# Fitting an antibody to a KTSC domain

How does an antibody grip a surface where aromatic rings lie among charged and polar side chains? The rings favor burial, while their neighbors need partners to replace the water they lose. This is the problem posed by our target, a KTSC domain protein from Clostridiaceae.

Target: MKMINISTGNIVSIGYDESRKVLRVKLKNSTYEYNRVPKNILRDFLNDLNKTKFYNSIIRHFYSVHKVR

Starting antibody Fv: VH: QVQLQESGPGLVKPSETLSLTCTVSGGSSSLYLLSWIRQPPGKGLEWIGYINQNGDTKYNPSLKSRVTISVDTAKNQFSLNLNSVTAADTAVYYCARLDASYDYSGVENELSAVWGQGTPVTVSS VL: DIVMTQSPLSLPVTPGEPASMSCRSSQSVVFDDGYNYLDWYLQKPGQSPQLLIYLVSDRASGVSDRFSGSGSGTNFTLKISRVEAEDVGVYYCMQDLQHPYTFGPGTKVDIK

A model of the two together, with the target as the first chain:
């Protein structure tokens, strides 16, 4: 999975697997994967001016997650 | 504006199943996140559980063996079933979206935190 | 489970004066994104709870700037700069860092 550097707040990088619709979010000390995130939600996330609030209000709460490392 | 409305019987006999429905109206978003919360008479709030966008549920461990939350997305309806009720389950039951106060471009009112008006349920013989 | 506590449980107030109440969590409510997942709700008499403050200090839409939140980690404060009669009700803090989400017991605000 290719990771794109974001460097906004505590979000270091983001990756997306289109075939599995899995969103990976790397934070400073941890990495999480979110299940079945639609591509339009990913686009809205990357284009939002406040990515940290999008993450903690939408991604983190609406989608099931597991910690990767 | 998104609105939530609880419905169901106000009286349930002990040992039976409490069944409630929450109907979502007034929104155009397909994003779903819904919690059930209850409040016994004169007491505080207890989170029962939720269902997220993936259809996955999490339940309060205190109720996990007795509770089921589900969604019918075609009807915009959420359901709560609580089995084997006792007098301790007497409360006002709320459906709510607790933590969606952040508004992002194009979906302002659909993601706001909102609570239903609550439905009282009494468990009595 | 993260246990939430609040003090005082009863807070008599005089309109026009400031008010302050505390919330404490049994463990940190900080997530790996650096944010404290601590919210404040007001339940006015006969009404459903309504969100006042999220992420410690961010006011929900339409909430008066008389309300302010502060704190971090395990200790949080809600302040009302000038109490009005319509502020009467029970104020709950809630953590939504981890399941089960938990509420404090509430601080009941009443006019003296």
């Amino acid at each position: 999975m290719k990771m794109i550097n974001i460097s906004t707040g505590n979000i270091v990088s983001i990756g997306y697997d289109e075939s599995r619709k899995v969103l990976r979010v790397k934070l400073k000390n941890s990495t999480y994967e979110y299940n079945r995130v639609p591509k339009n939600i990913l686009r809205d996330f990357l284009n939002d001016l406040n990515k940290t609030k999008f993450y903690n209000s939408i991604i983190r709460h609406f989608y099931s997650v597991h910690k990767v490392r | 504006q998104v609105q939530l409305q609880e419905s169901g019987p106000g009286l349930v006999k002990p040992s039976e199943t409490l069944s409630l429905t929450c109907t979502v109206s007034g929104g155009s978003s397909s994003l779903y996140l819904l919690s059930w919360i209850r409040q016994p008479p004169g007491k505080g709030l207890e989170w029962i559980g939720y269902i997220n966008q993936n259809g996955d549920t999490k339940y309060n461990p205190s109720l996990k063996s007795r509770v089921t939350i589900s969604v019918d997305t075609a009807k915009n309806q959420f359901s709560l079933n609580l089995n084997s009720v006792t007098a301790a389950d007497t409360a006002v039951y709320y459906c709510a979206r607790l933590d969606a106060s952040y508004d992002y471009s194009g979906v302002e009112n659909e993601l706001s935190a909102v609570w239903g008006q609550g439905t009282p349920v009494t468990v009595s013989s | 489970d993260i246990v939430m506590t609040q003090s005082p449980l009863s807070l008599p107030v005089t309109p026009g004066e400031p008010a302050s109440m505390s919330c404490r969590s049994s463990q940190s409510v900080v997530f790996d994104d650096g944010y404290n997942y601590l919210d404040w709700y007001l339940q006015k008499p006969g009404q459903s709870p309504q969100l006042l403050i999220y992420l410690v200090s961010d006011r929900a839409s339409g909430v008066s700037d008389r309300f302010s939140g502060s704190g971090s980690g395990t200790n949080f404060t809600l302040k009302i700069s000038r109490v009005e009669a319509e502020d009467v009700g029970v104020y709950y803090c809630m953590q939504d860092l981890q399941h089960p989400y938990t509420f404090g017991p509430g601080t009941k605000v009443d006019i003296k």

Every structure and binding effect here is computed, not measured. Numbering runs sequentially along each chain, without an antibody scheme. Binder residues are marked heavy or light; all others are the target's. Each round starts from the running best, and only improvements carry forward.

## The aromatic patch and its surroundings

Problem 1. Heavy Leu33 rests against the target's His61 and Phe62, heavy Glu110 has no lasting contact, and light Asp58 forms a salt bridge with Lys53. Is binding lower or higher after heavy Leu33 to Ile, heavy Glu110 to Thr and light Asp58 to Tyr?

Solution. Higher, by prediction, and all three carry forward. Isoleucine keeps both partners, and tyrosine lies against Lys53. The pose shifts, with heavy Asn52 and Gln53 gaining hydrogen bonds to Phe62's backbone. Better seating may explain the gain, but no single replacement can claim it.

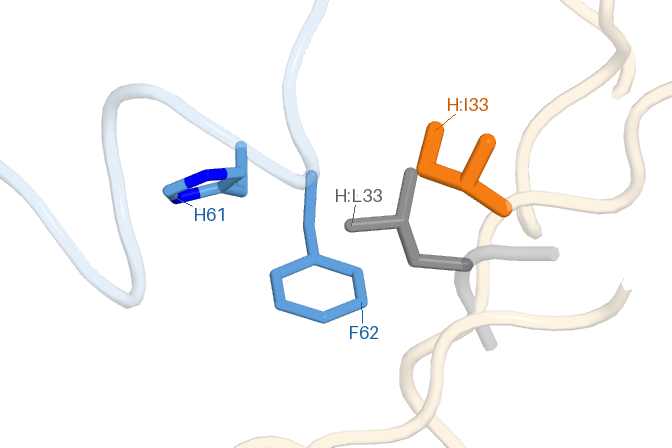
Heavy Leu33 to Ile beside His61 and Phe62, with the old side chain gray, the new orange and target residues blue. Only one of the repeated predictions is pictured each time, with dashes for its possible hydrogen bonds; only those that persist from model to model count as bonds in the text.

Problem 2. Heavy Gly106, in CDR-H3, has no steady partner. Were the binder to carry heavy Gly106 to Lys, how would it fare?

Solution. Better than the running best, the prediction says, so lysine stays. It makes no lasting contact either, leaving the gain unexplained.

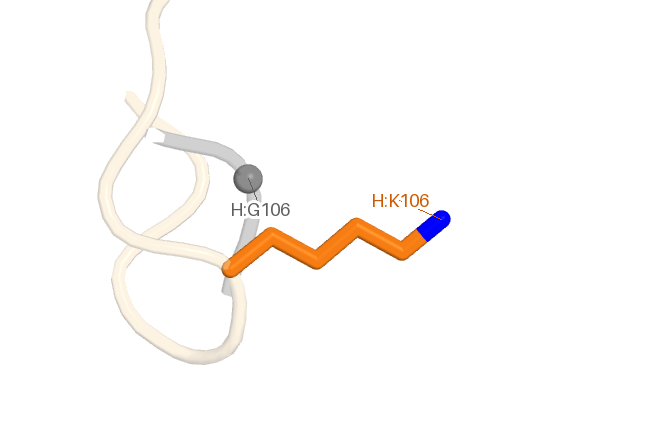
Heavy Gly106 to Lys, with no target residue near enough to draw.

Problem 3. Neighboring heavy Val107 also lacks a partner. Should we worry that heavy Val107 to Arg might wreck binding?

Solution. No, predicted binding is about the same. Arginine hydrogen-bonds to Asn47's backbone and meets Leu49, but such peripheral contacts may only repay the cost of displacing water.

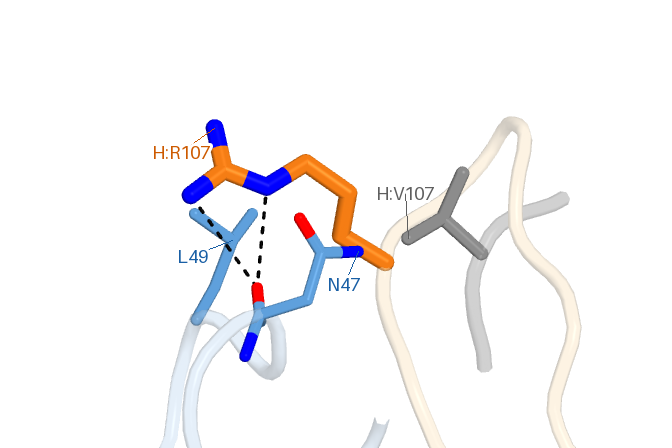
Heavy Val107 to Arg, with Asn47 and Leu49.

Problem 4. Heavy Tyr102 holds no steady contact in the running best. Is the effect of heavy Tyr102 to Trp on affinity positive, negative or null?

Solution. Essentially null, as modelled. Tryptophan only grazes Asp48, so its larger ring probably buries little.

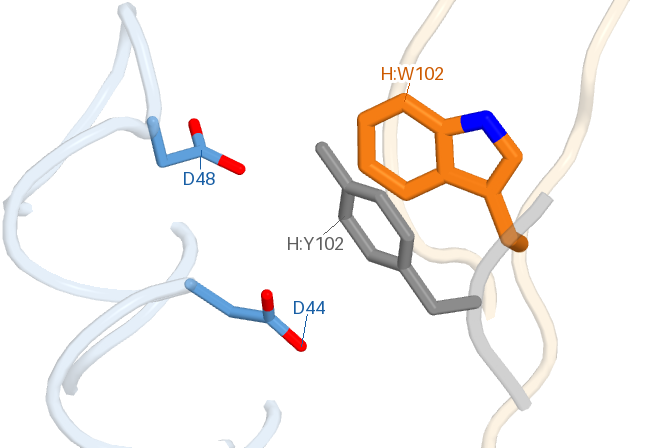
Heavy Tyr102 to Trp, with Asp44 and Asp48.

## Around the target's arginines

Problem 5. Heavy Asn54, in CDR-H2, lies against Arg36 and hydrogen-bonds to it through its own backbone. What does heavy Asn54 to Gln do to affinity?

Solution. Predicted affinity falls sharply. Glutamine keeps Arg36 and reaches Tyr63, but heavy Asn52 and Gln53 lose their bonds to Phe62's backbone, and heavy Ile33 loses His61. One extra methylene apparently unseats the loop.

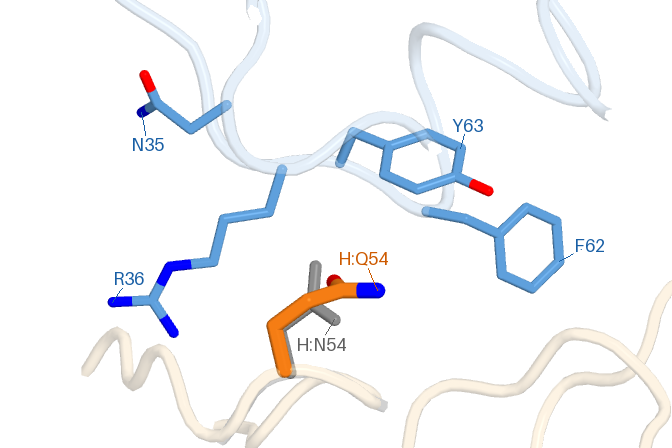
Heavy Asn54 to Gln among Asn35, Arg36, Phe62 and Tyr63.

Problem 6. Light Asp33 touches Tyr55, light Tyr37 touches Asn56 and hydrogen-bonds to Arg60, and light Leu55 touches Asn56. Is binding lower or higher after light Asp33 to Asn, light Tyr37 to Phe and light Leu55 to Phe?

Solution. Lower, as computed. The asparagine gains hydrogen bonds to Asn10 and Asn56, and light Phe55 reaches His61, but light Phe37 lacks the hydroxyl that held Arg60. That loss is a plausible cause, though it is not isolated.

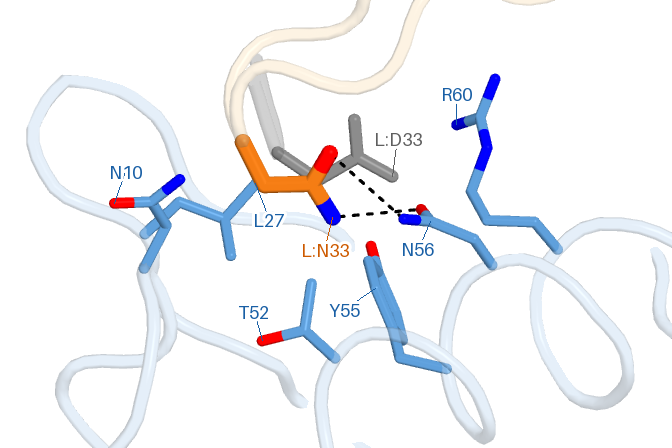
Light Asp33 to Asn, with nearby residues including Asn10, Leu27, Tyr55 and Asn56.

## The heavy chain across Phe62 and its neighbors

Problem 7. Heavy Leu111 leans on Phe62. How would a binder carrying heavy Leu111 to Phe compare with the running best?

Solution. We expect it to be on par. The ring keeps Phe62 and adds Ser57 and Ile58, while the light chain loses some packing, perhaps an even trade.

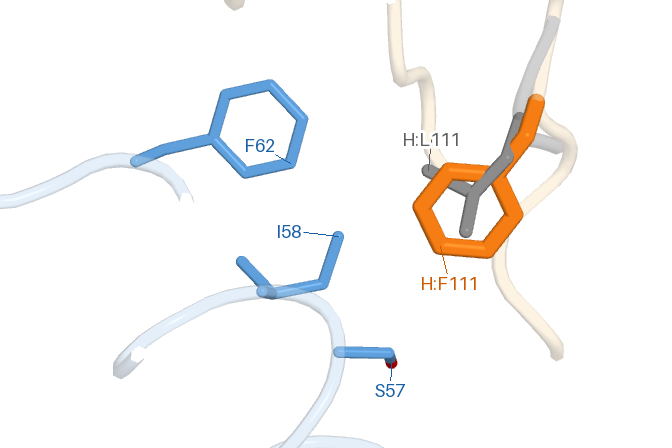
Heavy Leu111 to Phe, with Ser57, Ile58 and Phe62.

Problem 8. Heavy Ile33 and Leu98 both cover the target's His61 and Phe62, while heavy Asp56 pairs with Arg36 and hydrogen-bonds to Ser64. Should we worry about combining heavy Ile33 to Ala, heavy Asp56 to Gly and heavy Leu98 to Ala?

Solution. Yes, binding is predicted to worsen greatly. Both alanines lose His61, and glycine gives up the salt bridge and hydrogen bond. Lost packing, lost polar pairing or both could be responsible.

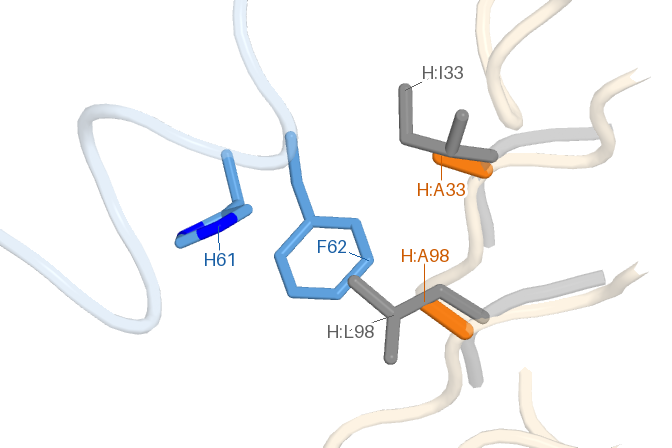
Heavy Ile33 to Ala and heavy Leu98 to Ala, with His61 and Phe62.

Problem 9. Heavy Asp99 only brushes Phe62. Is the effect of heavy Asp99 to Lys positive, negative or null?

Solution. Strongly negative, by prediction. Lysine reaches His61, but heavy Leu98 loses His61 and Phe62, and heavy Ala100 loses Phe62. The small acid may shape the loop so that its neighbors can pack.

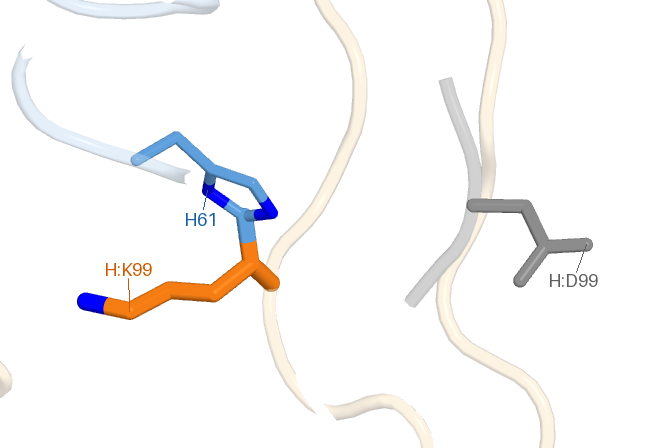
Heavy Asp99 to Lys near His61, with the old binder laid onto the new pose.

Problem 10. Heavy Ile33 covers His61 and Phe62, heavy Glu108 has no steady partner, and heavy Asn109 touches Ile58. What do heavy Ile33 to Leu, heavy Glu108 to Tyr and heavy Asn109 to Tyr do together?

Solution. Computed affinity shows no discernible change. Heavy Tyr109 hydrogen-bonds to Asp44 and Lys53 and covers Phe54 and Ile58, heavy Tyr108 grazes Lys53, and the leucine loses His61. Gains and losses may cancel.

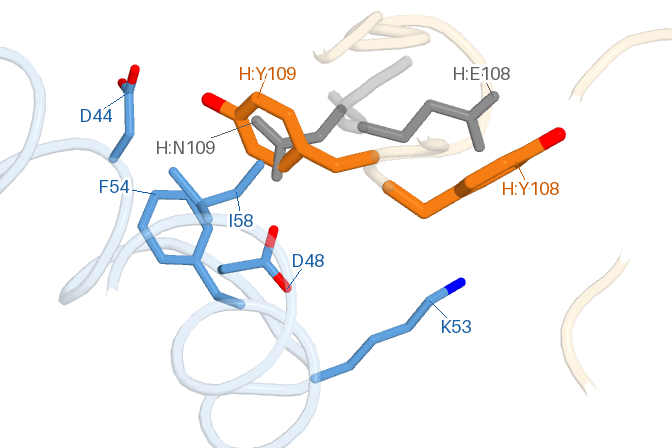
Heavy Asn109 to Tyr and heavy Glu108 to Tyr, with Asp44, Asp48, Lys53, Phe54 and Ile58.

Problem 11. Heavy Asn54 holds Arg36, heavy Asp56 holds Arg36 and Ser64, and framework residue light Tyr54 skims Lys53 and Ser57. Is binding lower or higher after heavy Asn54 to Asp, heavy Asp56 to Tyr and light Tyr54 to Asn?

Solution. Predicted binding is far lower. No reliable pose emerges, so disruption around Arg36 remains a guess.

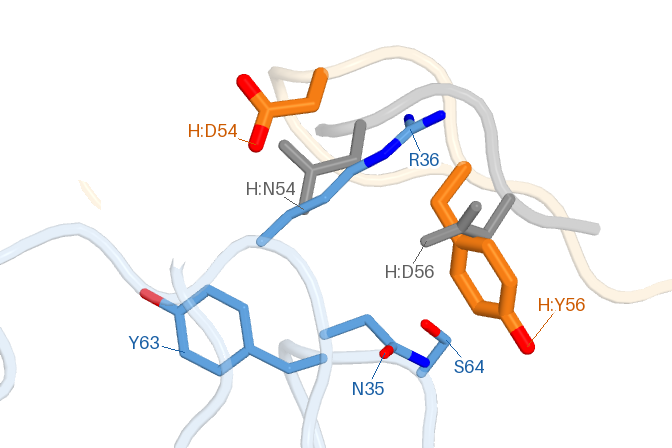
Heavy Asn54 to Asp and heavy Asp56 to Tyr, with Asn35, Arg36, Tyr63 and Ser64.

## CDR-L1 and the rim

Problem 12. Light Tyr35 lies against Thr52 and Asn56. Were the binder to carry light Tyr35 to Asp, how would it fare?

Solution. It is predicted to fare better, and becomes the running best. Aspartate gives up Thr52 but hydrogen-bonds to Asn56, while light Asp33 gains a bond to Asn29. A short acceptor seems to suit Asn56's amide, even though the loop loses contacts with the target's Tyr32 and Tyr55.

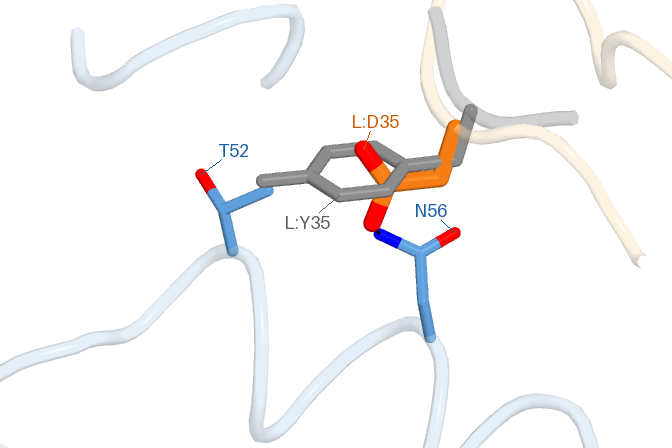
Light Tyr35 to Asp, with Thr52 and Asn56.

Problem 13. Light Asp32 touches Leu27, and its backbone hydrogen-bonds to Asn10. Is light Asp32 to Glu cause for worry?

Solution. No, it seems to leave modelled binding alone. Glutamate keeps those contacts and bonds to Ser30 and Tyr32, but light Asp33 loses Asn29, possibly offsetting the gain.

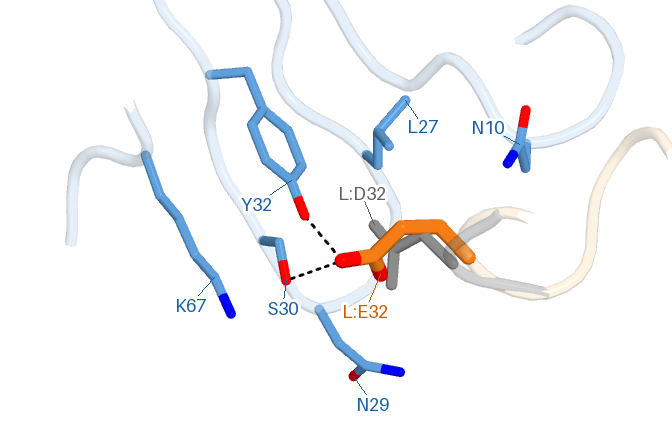
Light Asp32 to Glu, with nearby residues including Asn10, Leu27, Ser30 and Tyr32.

Problem 14. Heavy Asp99 brushes Phe62, light Asp33 hydrogen-bonds to Asn29, and light Leu97 grazes Arg60. Is the combined effect of heavy Asp99 to Trp, light Asp33 to Leu and light Leu97 to Tyr positive, negative or null?

Solution. Strongly negative, as computed, with no trustworthy pose. A larger residue again displaces heavy Asp99, which fits round 9, but the other replacements may contribute.

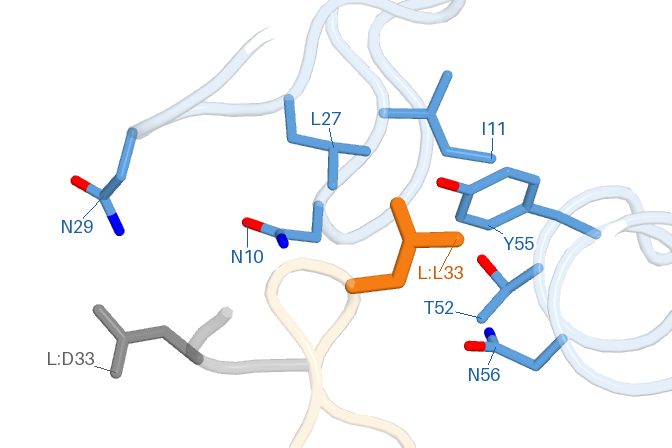
Light Asp33 to Leu near Asn10, Leu27 and Asn29, with the variant laid onto the earlier pose.

Problem 15. Heavy Asn54 holds Arg36, light Val30 has no lasting contact, and light Phe31 nestles among Leu27, Tyr32, Tyr55 and Arg60. How does affinity respond to heavy Asn54 to Asp, light Val30 to Leu and light Phe31 to Leu?

Solution. Predicted affinity drops steeply, and the pose is too uncertain to read. Losing either the heavy-chain amide or the light-chain ring could explain it.

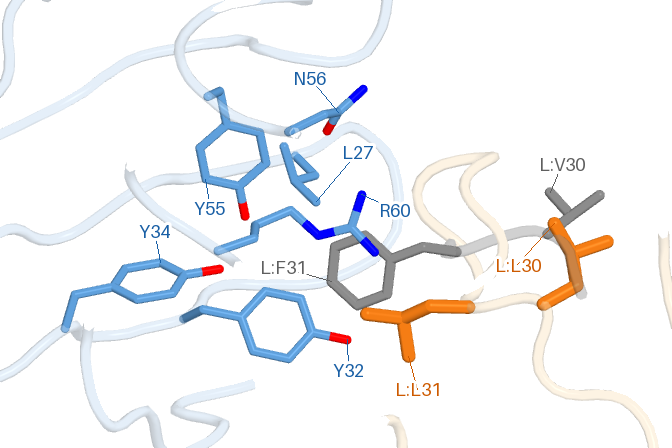
Light Phe31 to Leu and light Val30 to Leu near Leu27, Tyr32, Tyr55 and Arg60.

Problem 16. Heavy Glu108 now just reaches Lys53. Is binding lower or higher after heavy Glu108 to Asp?

Solution. Neither; the prediction is essentially the same. Aspartate forms a salt bridge with Lys53, but light Tyr54 loses its packing there, perhaps cancelling any benefit.

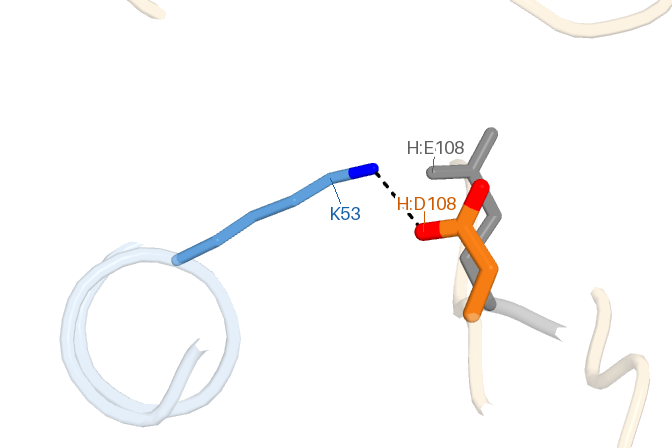
Heavy Glu108 to Asp, with Lys53.

Problem 17. Light Leu97, in CDR-L3, grazes Arg60. How would light Leu97 to Ile fare against the running best?

Solution. On par, by prediction. Isoleucine also only skims Arg60, so branching probably matters little here.

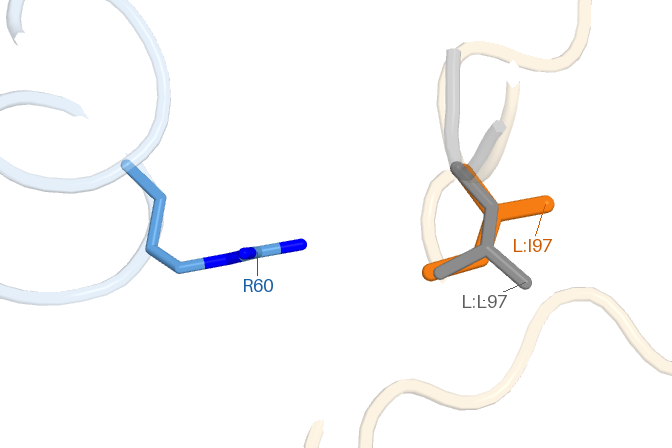
Light Leu97 to Ile, with Arg60.

## The whole interface

The overall best comes from round 12 and is predicted to bind far better than the start, with a confidently modelled interface. It carries heavy Ile33, Lys106 and Thr110, and light Asp35 and Tyr58.

Final design: VH: QVQLQESGPGLVKPSETLSLTCTVSGGSSSLYILSWIRQPPGKGLEWIGYINQNGDTKYNPSLKSRVTISVDTAKNQFSLNLNSVTAADTAVYYCARLDASYDYSKVENTLSAVWGQGTPVTVSS VL: DIVMTQSPLSLPVTPGEPASMSCRSSQSVVFDDGDNYLDWYLQKPGQSPQLLIYLVSYRASGVSDRFSGSGSGTNFTLKISRVEAEDVGVYYCMQDLQHPYTFGPGTKVDIK

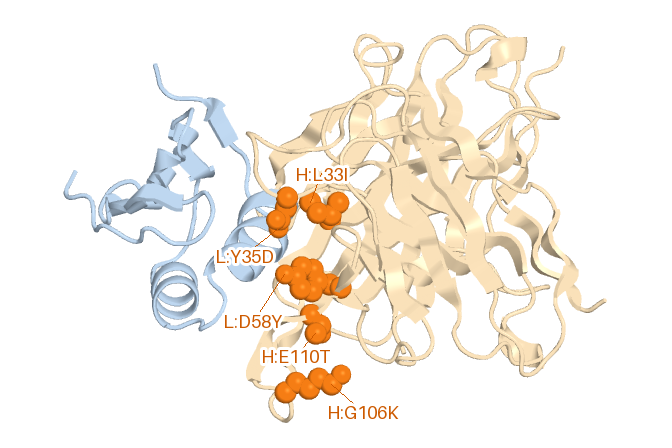
The final complex, target pale blue and binder pale orange, with side chains that differ from the start as orange spheres.

What does this target want? The predictions favor substantial aliphatic side chains, heavy Ile33 and Leu98, over the target's His61 and Phe62, with leucine or phenylalanine at heavy 111. They favor a closely fitted polar CDR-H2: heavy Asn52 and Gln53 bond to Phe62's backbone, while heavy Asn54 and Asp56 offer Arg36 a short amide and an acid.

On the light chain, the favored arrangement sets aromatic light Phe31 against Leu27, Tyr32, Tyr55 and Arg60, the hydroxyl of light Tyr37 at Arg60, and short, acidic light Asp35 at Asn56. Only the last is tested alone.

The predictions argue against lengthening heavy Asn54, putting lysine at heavy 99, or trimming heavy 33, 56 and 98 together. Extra contacts at the rim often bring no predicted gain, so judge each replacement also by whether its neighbors keep their hold.